Researcher: A phenylalanine sits in a loop of our target, a bleomycin resistance protein from Alphaproteobacteria, flanked by other aromatic residues. How does our nanobody meet it?

Target: MASPVRLNAFAAVFTVADVAASLGFYLGRLGFREHFRLGDPPSYAIVERDAVSLHLMPASEAPESRGRSSIYVFVADVDRLHCELQALGCPIEVPPTDFFYGMREMSVRDPDGNRITFGQEASS

Starting nanobody: QVQLVESGGGVVQTGDSLMLSCTVSGHLSGDYLIGWFRQTPRKQREFVAAIRDLVGYLIYGNSVKGRFTVSRDNAKNMVYLRMNSLKPEDTAVYFCAVVYHIYDSGDPNAFKFYWGQGTQVTVSS

Computed backbone of the complex, before any changes:
């Protein structure tokens, strides 16, 4: 019998007020690369880093959704990521912290308030 | 606004299995943990198991890994804890909980807990 259909990857869609400004943040502060942009100035964009793909959709398409998205990204080394992001000048919401549920996590927010949490198993 | 009601507790023998249920009502959104804690007299509540809802990640306390399984049925608004190979030291009041991180407090360890009323599990030797 046929195998179940494989799900290969996902992409998150973040609603943002200014796609060009958000591109600047993700490329310059979070070390993402631009995969795609629509228009000049851009009215939609896709940024990627490793397995993480984010679509930047203008708030005019979904004003209630602006800045309300959150994703969780598993990483091998939260502390080294923190150092990278500090060197890029990225504001840090929650610095690397060991939590009671056995994870070491940090978080950032984009200019619209969309949150990315980075986490790994805590080693202690 | 969030309400949690546990059921399924009872008295069992060492080596038995038991499944706890938690009915979840109210609106939940964003990044939260939903799962189980337990408390014995004279001790603080101990984390047992949870689901990080945003990613579906299952988290277990060290003392229960391999013996307990947490799961969720969103269509029924239920969270479950299946407890296998029960030991006398598992005797406790088990609480269903929803846990949110409080980001605007300035304290990275600030959390908001929503608790159920608890259900007693007693494991006889």
């Amino acid at each position: 019998m046929a195998s179940p259909v494989r799900l290969n990857a996902f992409a998150a869609v973040f609603t943002v007020a200014d796609v060009a400004a958000s591109l600047g943040f993700y490329l310059g502060r979070l070390g993402f690369r631009e995969h795609f942009r629509l228009g000049d100035p851009p009215s939609y964009a896709i940024v990627e880093r490793d397995a993480v793909s984010l679509h930047l959709m203008p708030a005019s398409e979904a004003p209630e959704s602006r800045g309300r998205s959150s994703i969780y990204v598993f990483v091998a080394d939260v502390d080294r990521l923190h150092c990278e992001l500090q060197a890029l000048g990225c504001p840090i919401e929650v610095p690397p912290t060991d939590f009671f549920y056995g994870m070491r996590e940090m978080s950032v927010r984009d200019p619209d308030g969309n949150r990315i949490t980075f986490g790994q198993e805590a080693s202690s | 606004q969030v309400q949690l009601v546990e059921s399924g507790g009872g008295v069992v023998q060492t080596g038995d299995s038991l499944m706890l249920s938690c009915t979840v009502s109210g609106h939940l959104s964003g990044d939260y943990l939903i799962g189980w804690f337990r408390q014995t007299p004279r001790k603080q509540r101990e984390f047992v198991a949870a689901i990080r809802d945003l990613v579906g990640y299952l988290i277990y306390g060290n003392s229960v890994k391999g013996r307990f399984t947490v799961s969720r049925d969103n269509a029924k608004n239920m969270v479950y804890l299946r407890m296998n190979s029960l030991k006398p030291e598992d005797t406790a009041v088990y609480f269903c909980a929803v846990v949110y991180h409080i980001y605007d407090s300035g304290d990275p360890n600030a959390f908001k807990f929503y608790w159920g009323q608890g259900t007693q599990v007693t494991v006889s030797s």

Modeller: That is target F100, and binder L33, F37, F47, V99, F111 and F113 gather around it. CDR2 reaches the strand carrying target Y72, while CDR3 extends to target V94. Numbering is sequential along each chain, with no antibody scheme. Every structure and effect here is predicted, and none rests on measured binding.

Researcher: Each round alters the best design so far. If we swap in D31→N/L33→M/Y57→R, does the binder hold on any differently?

Modeller: Yes, it is predicted to lose hold, and no reliable pose emerges. In CDR1, D31 grazes target T117 and L33 lies against target F100 and Y101. CDR2's Y57 covers target F74 and M103 and hydrogen-bonds to E121. Arginine could pair with that glutamate but gives up the ring, one possible cost among these swaps.

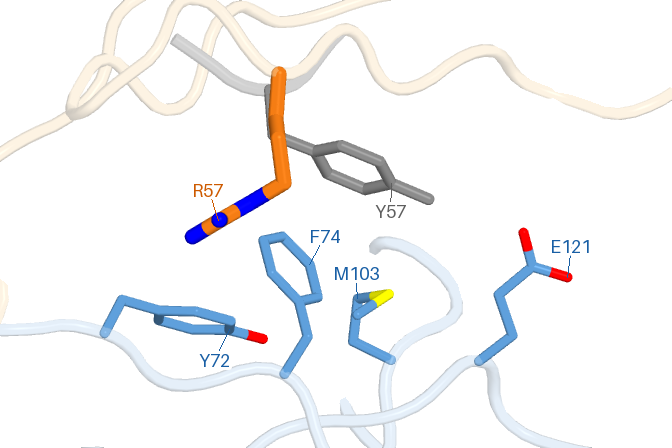
Y57→R laid onto the earlier pose near target F74, M103 and E121, with the old side chain gray, the new orange and target residues blue. Dashes in these pictures mark polar contacts in a single prediction; some don't hold up in repeat predictions, and the text doesn't count them.

Researcher: Would L33→M/R52→K/I59→M tighten or loosen the grip?

Modeller: Loosen it, in the prediction. CDR2's R52 rests on target Y72 and forms a salt bridge with E105, while I59 meets target Y101. The variant's placement is uncertain, but these flexible replacements may fit the rings less snugly.

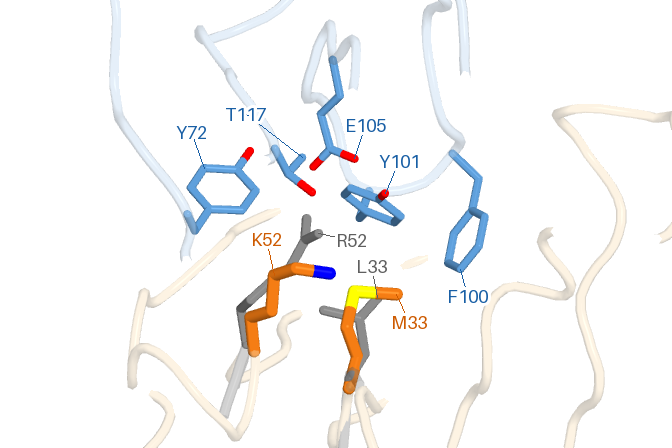
R52→K and L33→M near target Y72, F100, Y101 and E105.

Researcher: What's the verdict on Y103→F?

Modeller: Unfavourable, with weaker predicted binding. This CDR3 tyrosine lies against target E93, V94 and R115. Only its hydroxyl goes, yet the pose becomes uncertain, which the contacts don't explain.

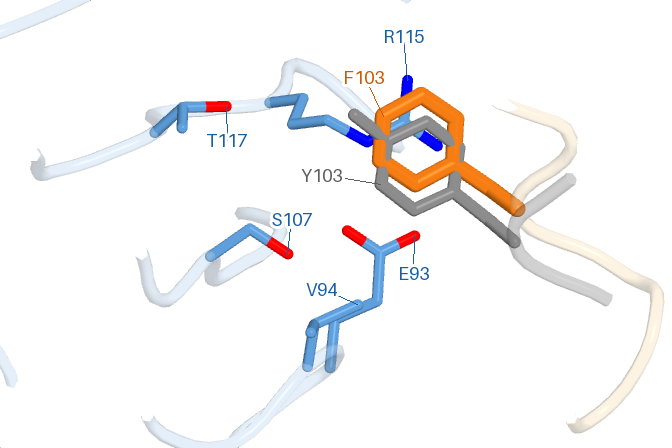
Y103→F near target E93, V94 and R115.

Researcher: Does R52→Y change the hold?

Modeller: Yes, the modelled hold weakens, without a dependable pose. Tyrosine cannot form the salt bridge to target E105, and its rigid ring may fit poorly beside target Y72.

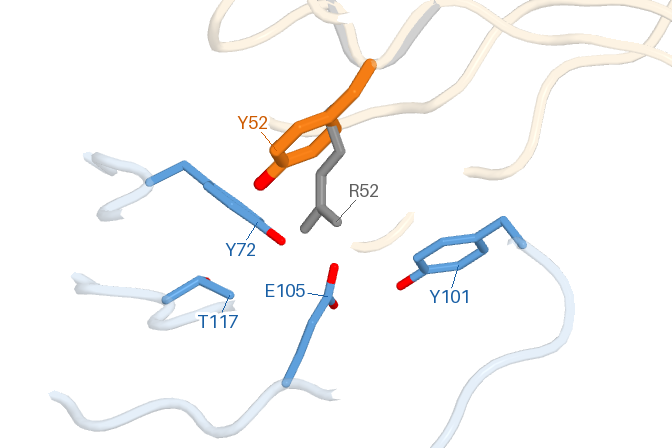
R52→Y laid onto the earlier pose near target Y72 and E105.

Researcher: Would Y57→P/Y103→F/F111→L tighten or loosen things?

Modeller: Loosen them, leaving the predicted placement unclear. Proline lacks Y57's hydroxyl for target E121, and leucine offers less surface than CDR3's F111 spreads over target F99, F100 and Y101. Either could add to the cost of Y103→F.

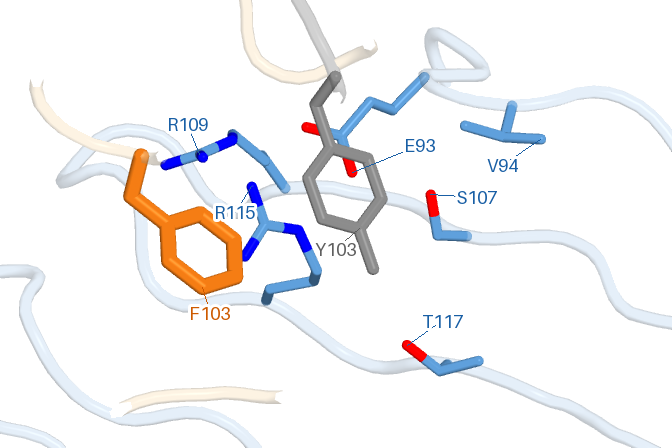
Y103→F laid onto the earlier pose near target E93, V94 and R115.

Researcher: And the verdict on I59→V/Y103→E/N109→D?

Modeller: Unfavourable: predicted binding falls and the pose is unresolved. Valine shortens the reach toward target Y101. Binder 103 adjoins target E93, and CDR3's N109 skims target D98, so the new acids may be repelled.

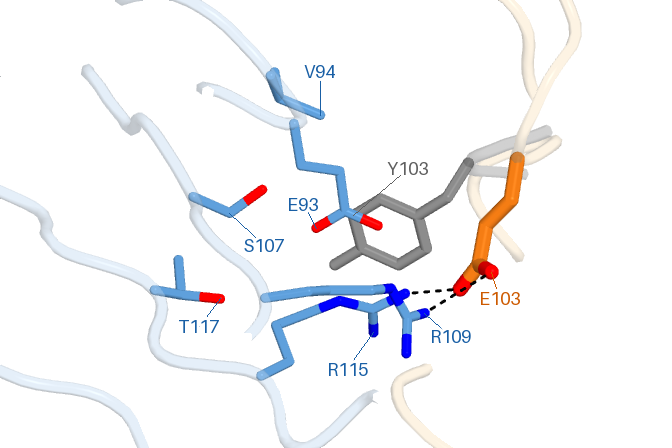
Y103→E near target E93, V94 and R115.

Researcher: With D31→E/L54→R/Y103→S, does it hold on differently?

Modeller: Yes, less well in the model, with no trustworthy placement. D31 is peripheral, but CDR2's L54 sits against target S70 and I71. Adding charge there, or removing the ring beside target V94, could spoil nonpolar packing.

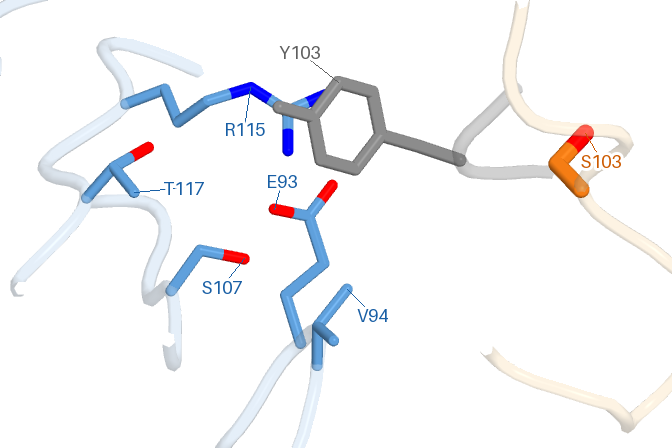
Y103→S near target E93, V94 and R115.

Researcher: Would R52→M/Y103→F/S105→P tighten or loosen the grip?

Modeller: Tighten it, by prediction, making this the best design so far. M52 keeps the contact with target Y72 without the salt bridge. F103 retains its predecessor's partners and adds target S107. P105 meets target E93, where serine had no lasting contact, and may stiffen CDR3. Binder D31 also gains a hydrogen bond to target S70, and N109 settles against target F99. Since Y103→F loses alone, its effect seems to depend on the accompanying swaps.

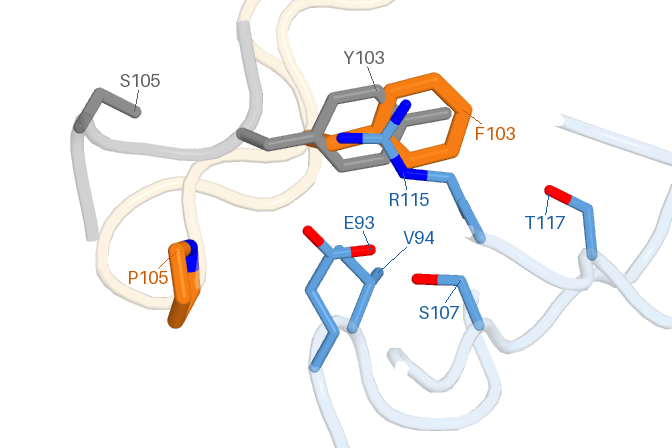
Y103→F and S105→P near target E93, V94, S107 and R115.

Researcher: What's the verdict on D53→S?

Modeller: Favourable: predicted binding improves, and we carry it forward. Neither residue at this CDR2 position keeps contact with the target, and binder D31 loses its bond to target S70. The contacts don't explain the gain; removing a charge might help the loop settle.

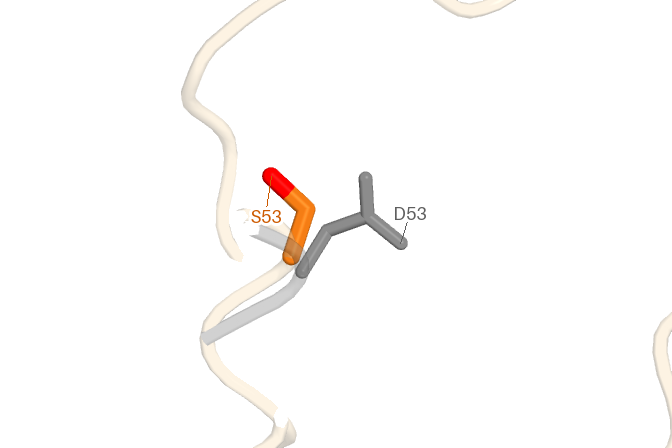
D53→S, with no target residue close enough to draw.

Researcher: If we swap in L33→M/F103→A/D104→M, does the hold change?

Modeller: Yes, it is predicted to drop sharply, with no credible pose. Alanine removes the ring lying against target V94 and R115, a plausible cause. But L33's fit against target F100 changes too, as does CDR3's D104, which only brushes target V94.

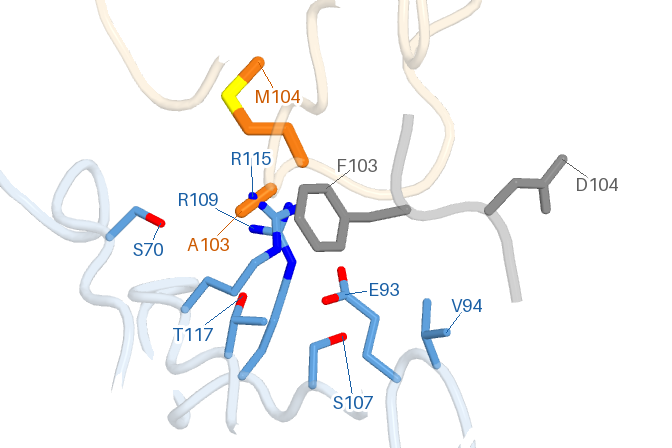
F103→A and D104→M laid onto the earlier pose near target E93, V94 and R115.

Researcher: Would M52→R/H101→R/F103→Y tighten or loosen it?

Modeller: Loosen it greatly in the model, leaving the placement doubtful. Positions 52 and 103 revert, while CDR3's H101 trades a compact ring against target F99 for a long, charged chain. Their separate effects are unknown.

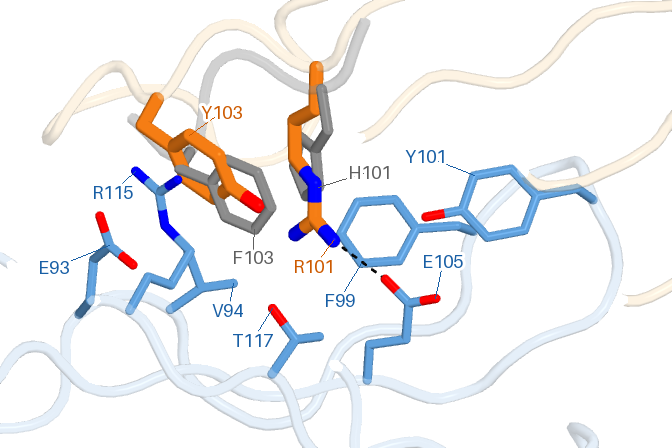
F103→Y and H101→R near target V94, F99 and R115.

Researcher: What about M52→R/F111→W?

Modeller: Very unfavourable for predicted binding, and the pose is unreliable. Tryptophan may be too bulky against target F99, F100 and Y101, though restoring arginine beside target Y72 could also contribute.

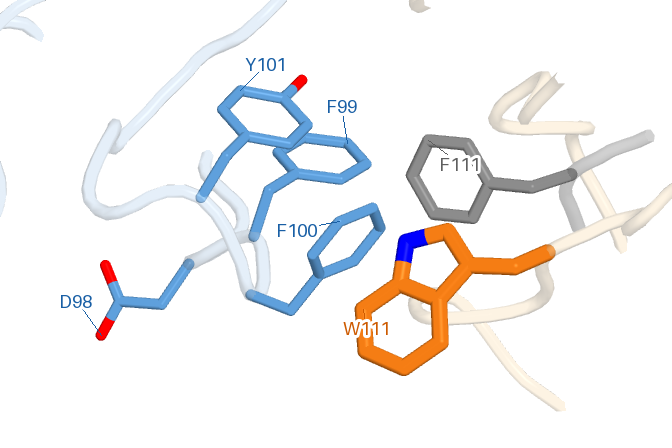
F111→W near target F99, F100 and Y101.

Researcher: Does H101→L/F103→S alter the hold?

Modeller: Yes, the computed hold is much weaker, with no clear placement. CDR3 loses its rings against target F99 and V94, and presumably their broad, flat packing surfaces.

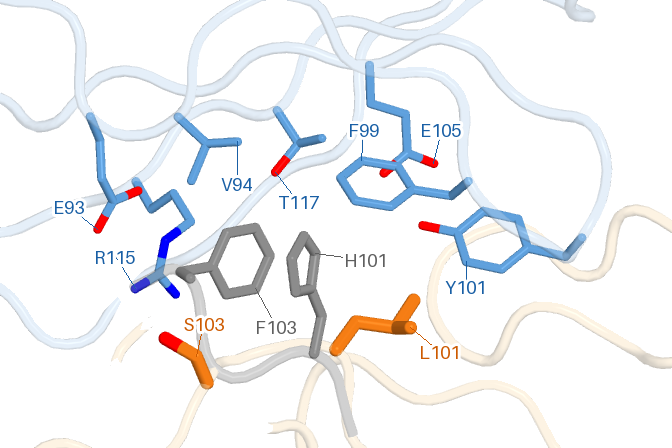
F103→S and H101→L laid onto the earlier pose near target V94, F99 and R115.

Researcher: Would L33→F/L54→G/D104→E tighten or loosen the grip?

Modeller: Loosen it substantially, and the predicted binder sits differently. F33 meets target L38 and Y44 instead of F100 and Y101. G54 loses the contact with target I71, and E104 grazes target E48. Crowding at 33 and a gap at 54 might both disfavour the earlier arrangement.

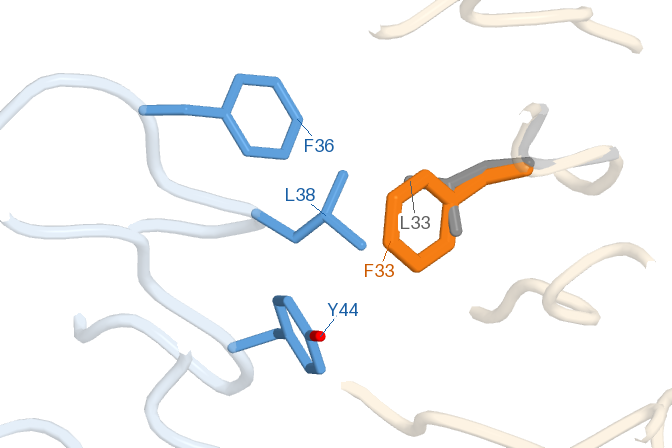
L33→F near target F36, L38 and Y44, with the old binder laid onto the new pose.

Researcher: What's the verdict on L54→D?

Modeller: Strongly unfavourable, with far weaker predicted binding and an uncertain pose. Leucine suits nonpolar target I71, whereas aspartate there would probably shed water without finding a compensating charge.

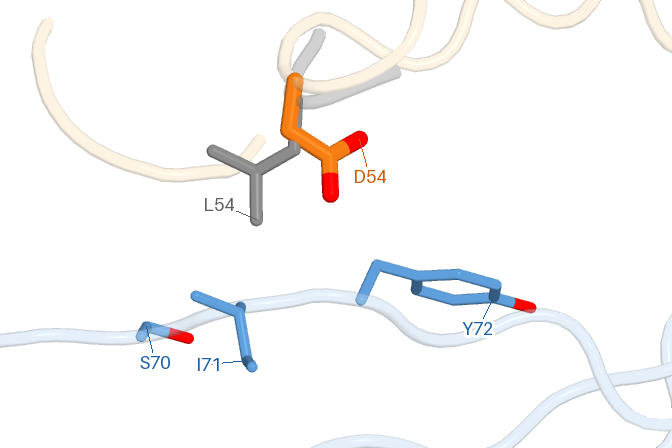
L54→D laid onto the earlier pose near target S70, I71 and Y72.

Researcher: With L33→V/P105→G, does it hold on differently?

Modeller: Yes, far less well by prediction, with no convincing placement. Valine may fall short of target F100 and Y101, while glycine replaces the proline against target E93 and could make CDR3 floppier.

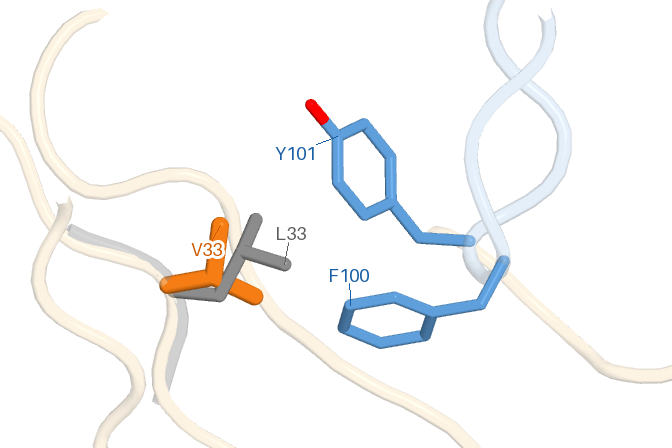
L33→V laid onto the earlier pose near target F100 and Y101.

Researcher: Would P105→R/F111→Y tighten or loosen it?

Modeller: Loosen it a great deal, and the modelled pose is doubtful. Arginine could pair with target E93 but sacrifices proline's rigidity. Tyrosine's hydroxyl may sit poorly against the rings of target F99, F100 and Y101.

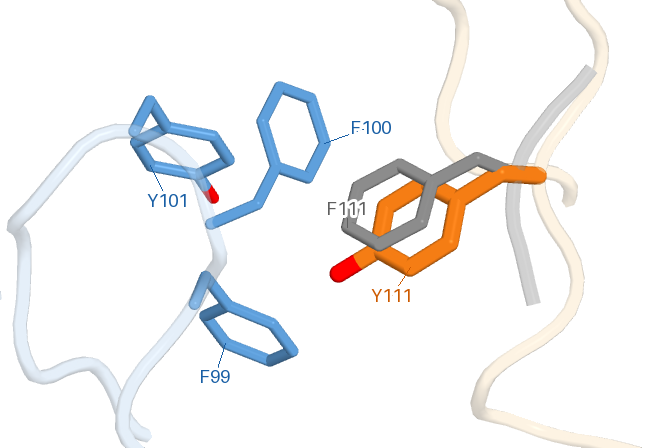
F111→Y laid onto the earlier pose near target F99, F100 and Y101.

Researcher: And the verdict on G56→N/L58→P?

Modeller: Favourable: predicted binding improves, so both stay. Neither CDR2 position has a persistent target contact before or after, but binder I59 now also reaches target M103. The pair may constrain the loop helpfully.

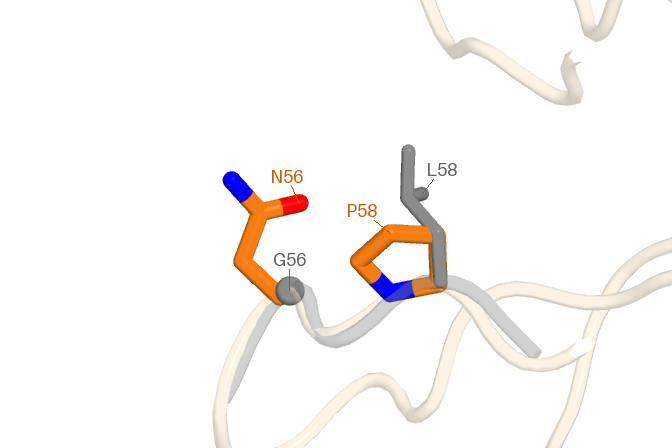
G56→N and L58→P, with no target residue close enough to draw.

Researcher: Which design comes out best overall?

Modeller: That one, carrying R52→M/D53→S/G56→N/L58→P/Y103→F/S105→P. Its interface is confidently modelled, and its predicted binding is far better than the start's.

Final nanobody: QVQLVESGGGVVQTGDSLMLSCTVSGHLSGDYLIGWFRQTPRKQREFVAAIMSLVNYPIYGNSVKGRFTVSRDNAKNMVYLRMNSLKPEDTAVYFCAVVYHIFDPGDPNAFKFYWGQGTQVTVSS

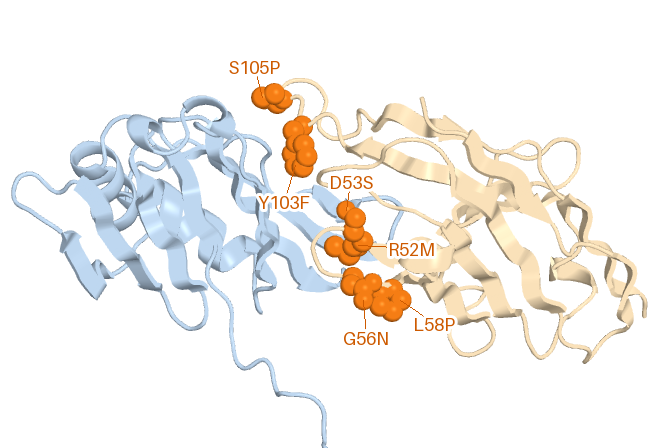
The final complex, with the target pale blue, the binder pale orange and side chains differing from the start as orange spheres.

Researcher: So what does this target want?

Modeller: The predictions favour mostly nonpolar packing. Binder L33, F37, F47, V99, F111 and F113 surround target F100, with H101 against target F99 and I59 against target Y101 and M103. Along the strand bearing target I71, Y72 and F74, they favour hydrophobic M52, L54 and V55, plus Y57, whose hydroxyl bonds to target E121. The salt bridge to target E105 appears dispensable.

Near target E93 and V94, they favour F103 with P105, in a design also carrying M52. Away from direct contact, they favour S53 and the N56/P58 pair, perhaps for loop shape.

Avoid aspartate at binder 54 and, in the starting context, tyrosine at 52 or a lone Y103→F. More tentatively, because these come only in combinations, avoid replacing L33, H101, P105 or F111, or removing the ring at 103.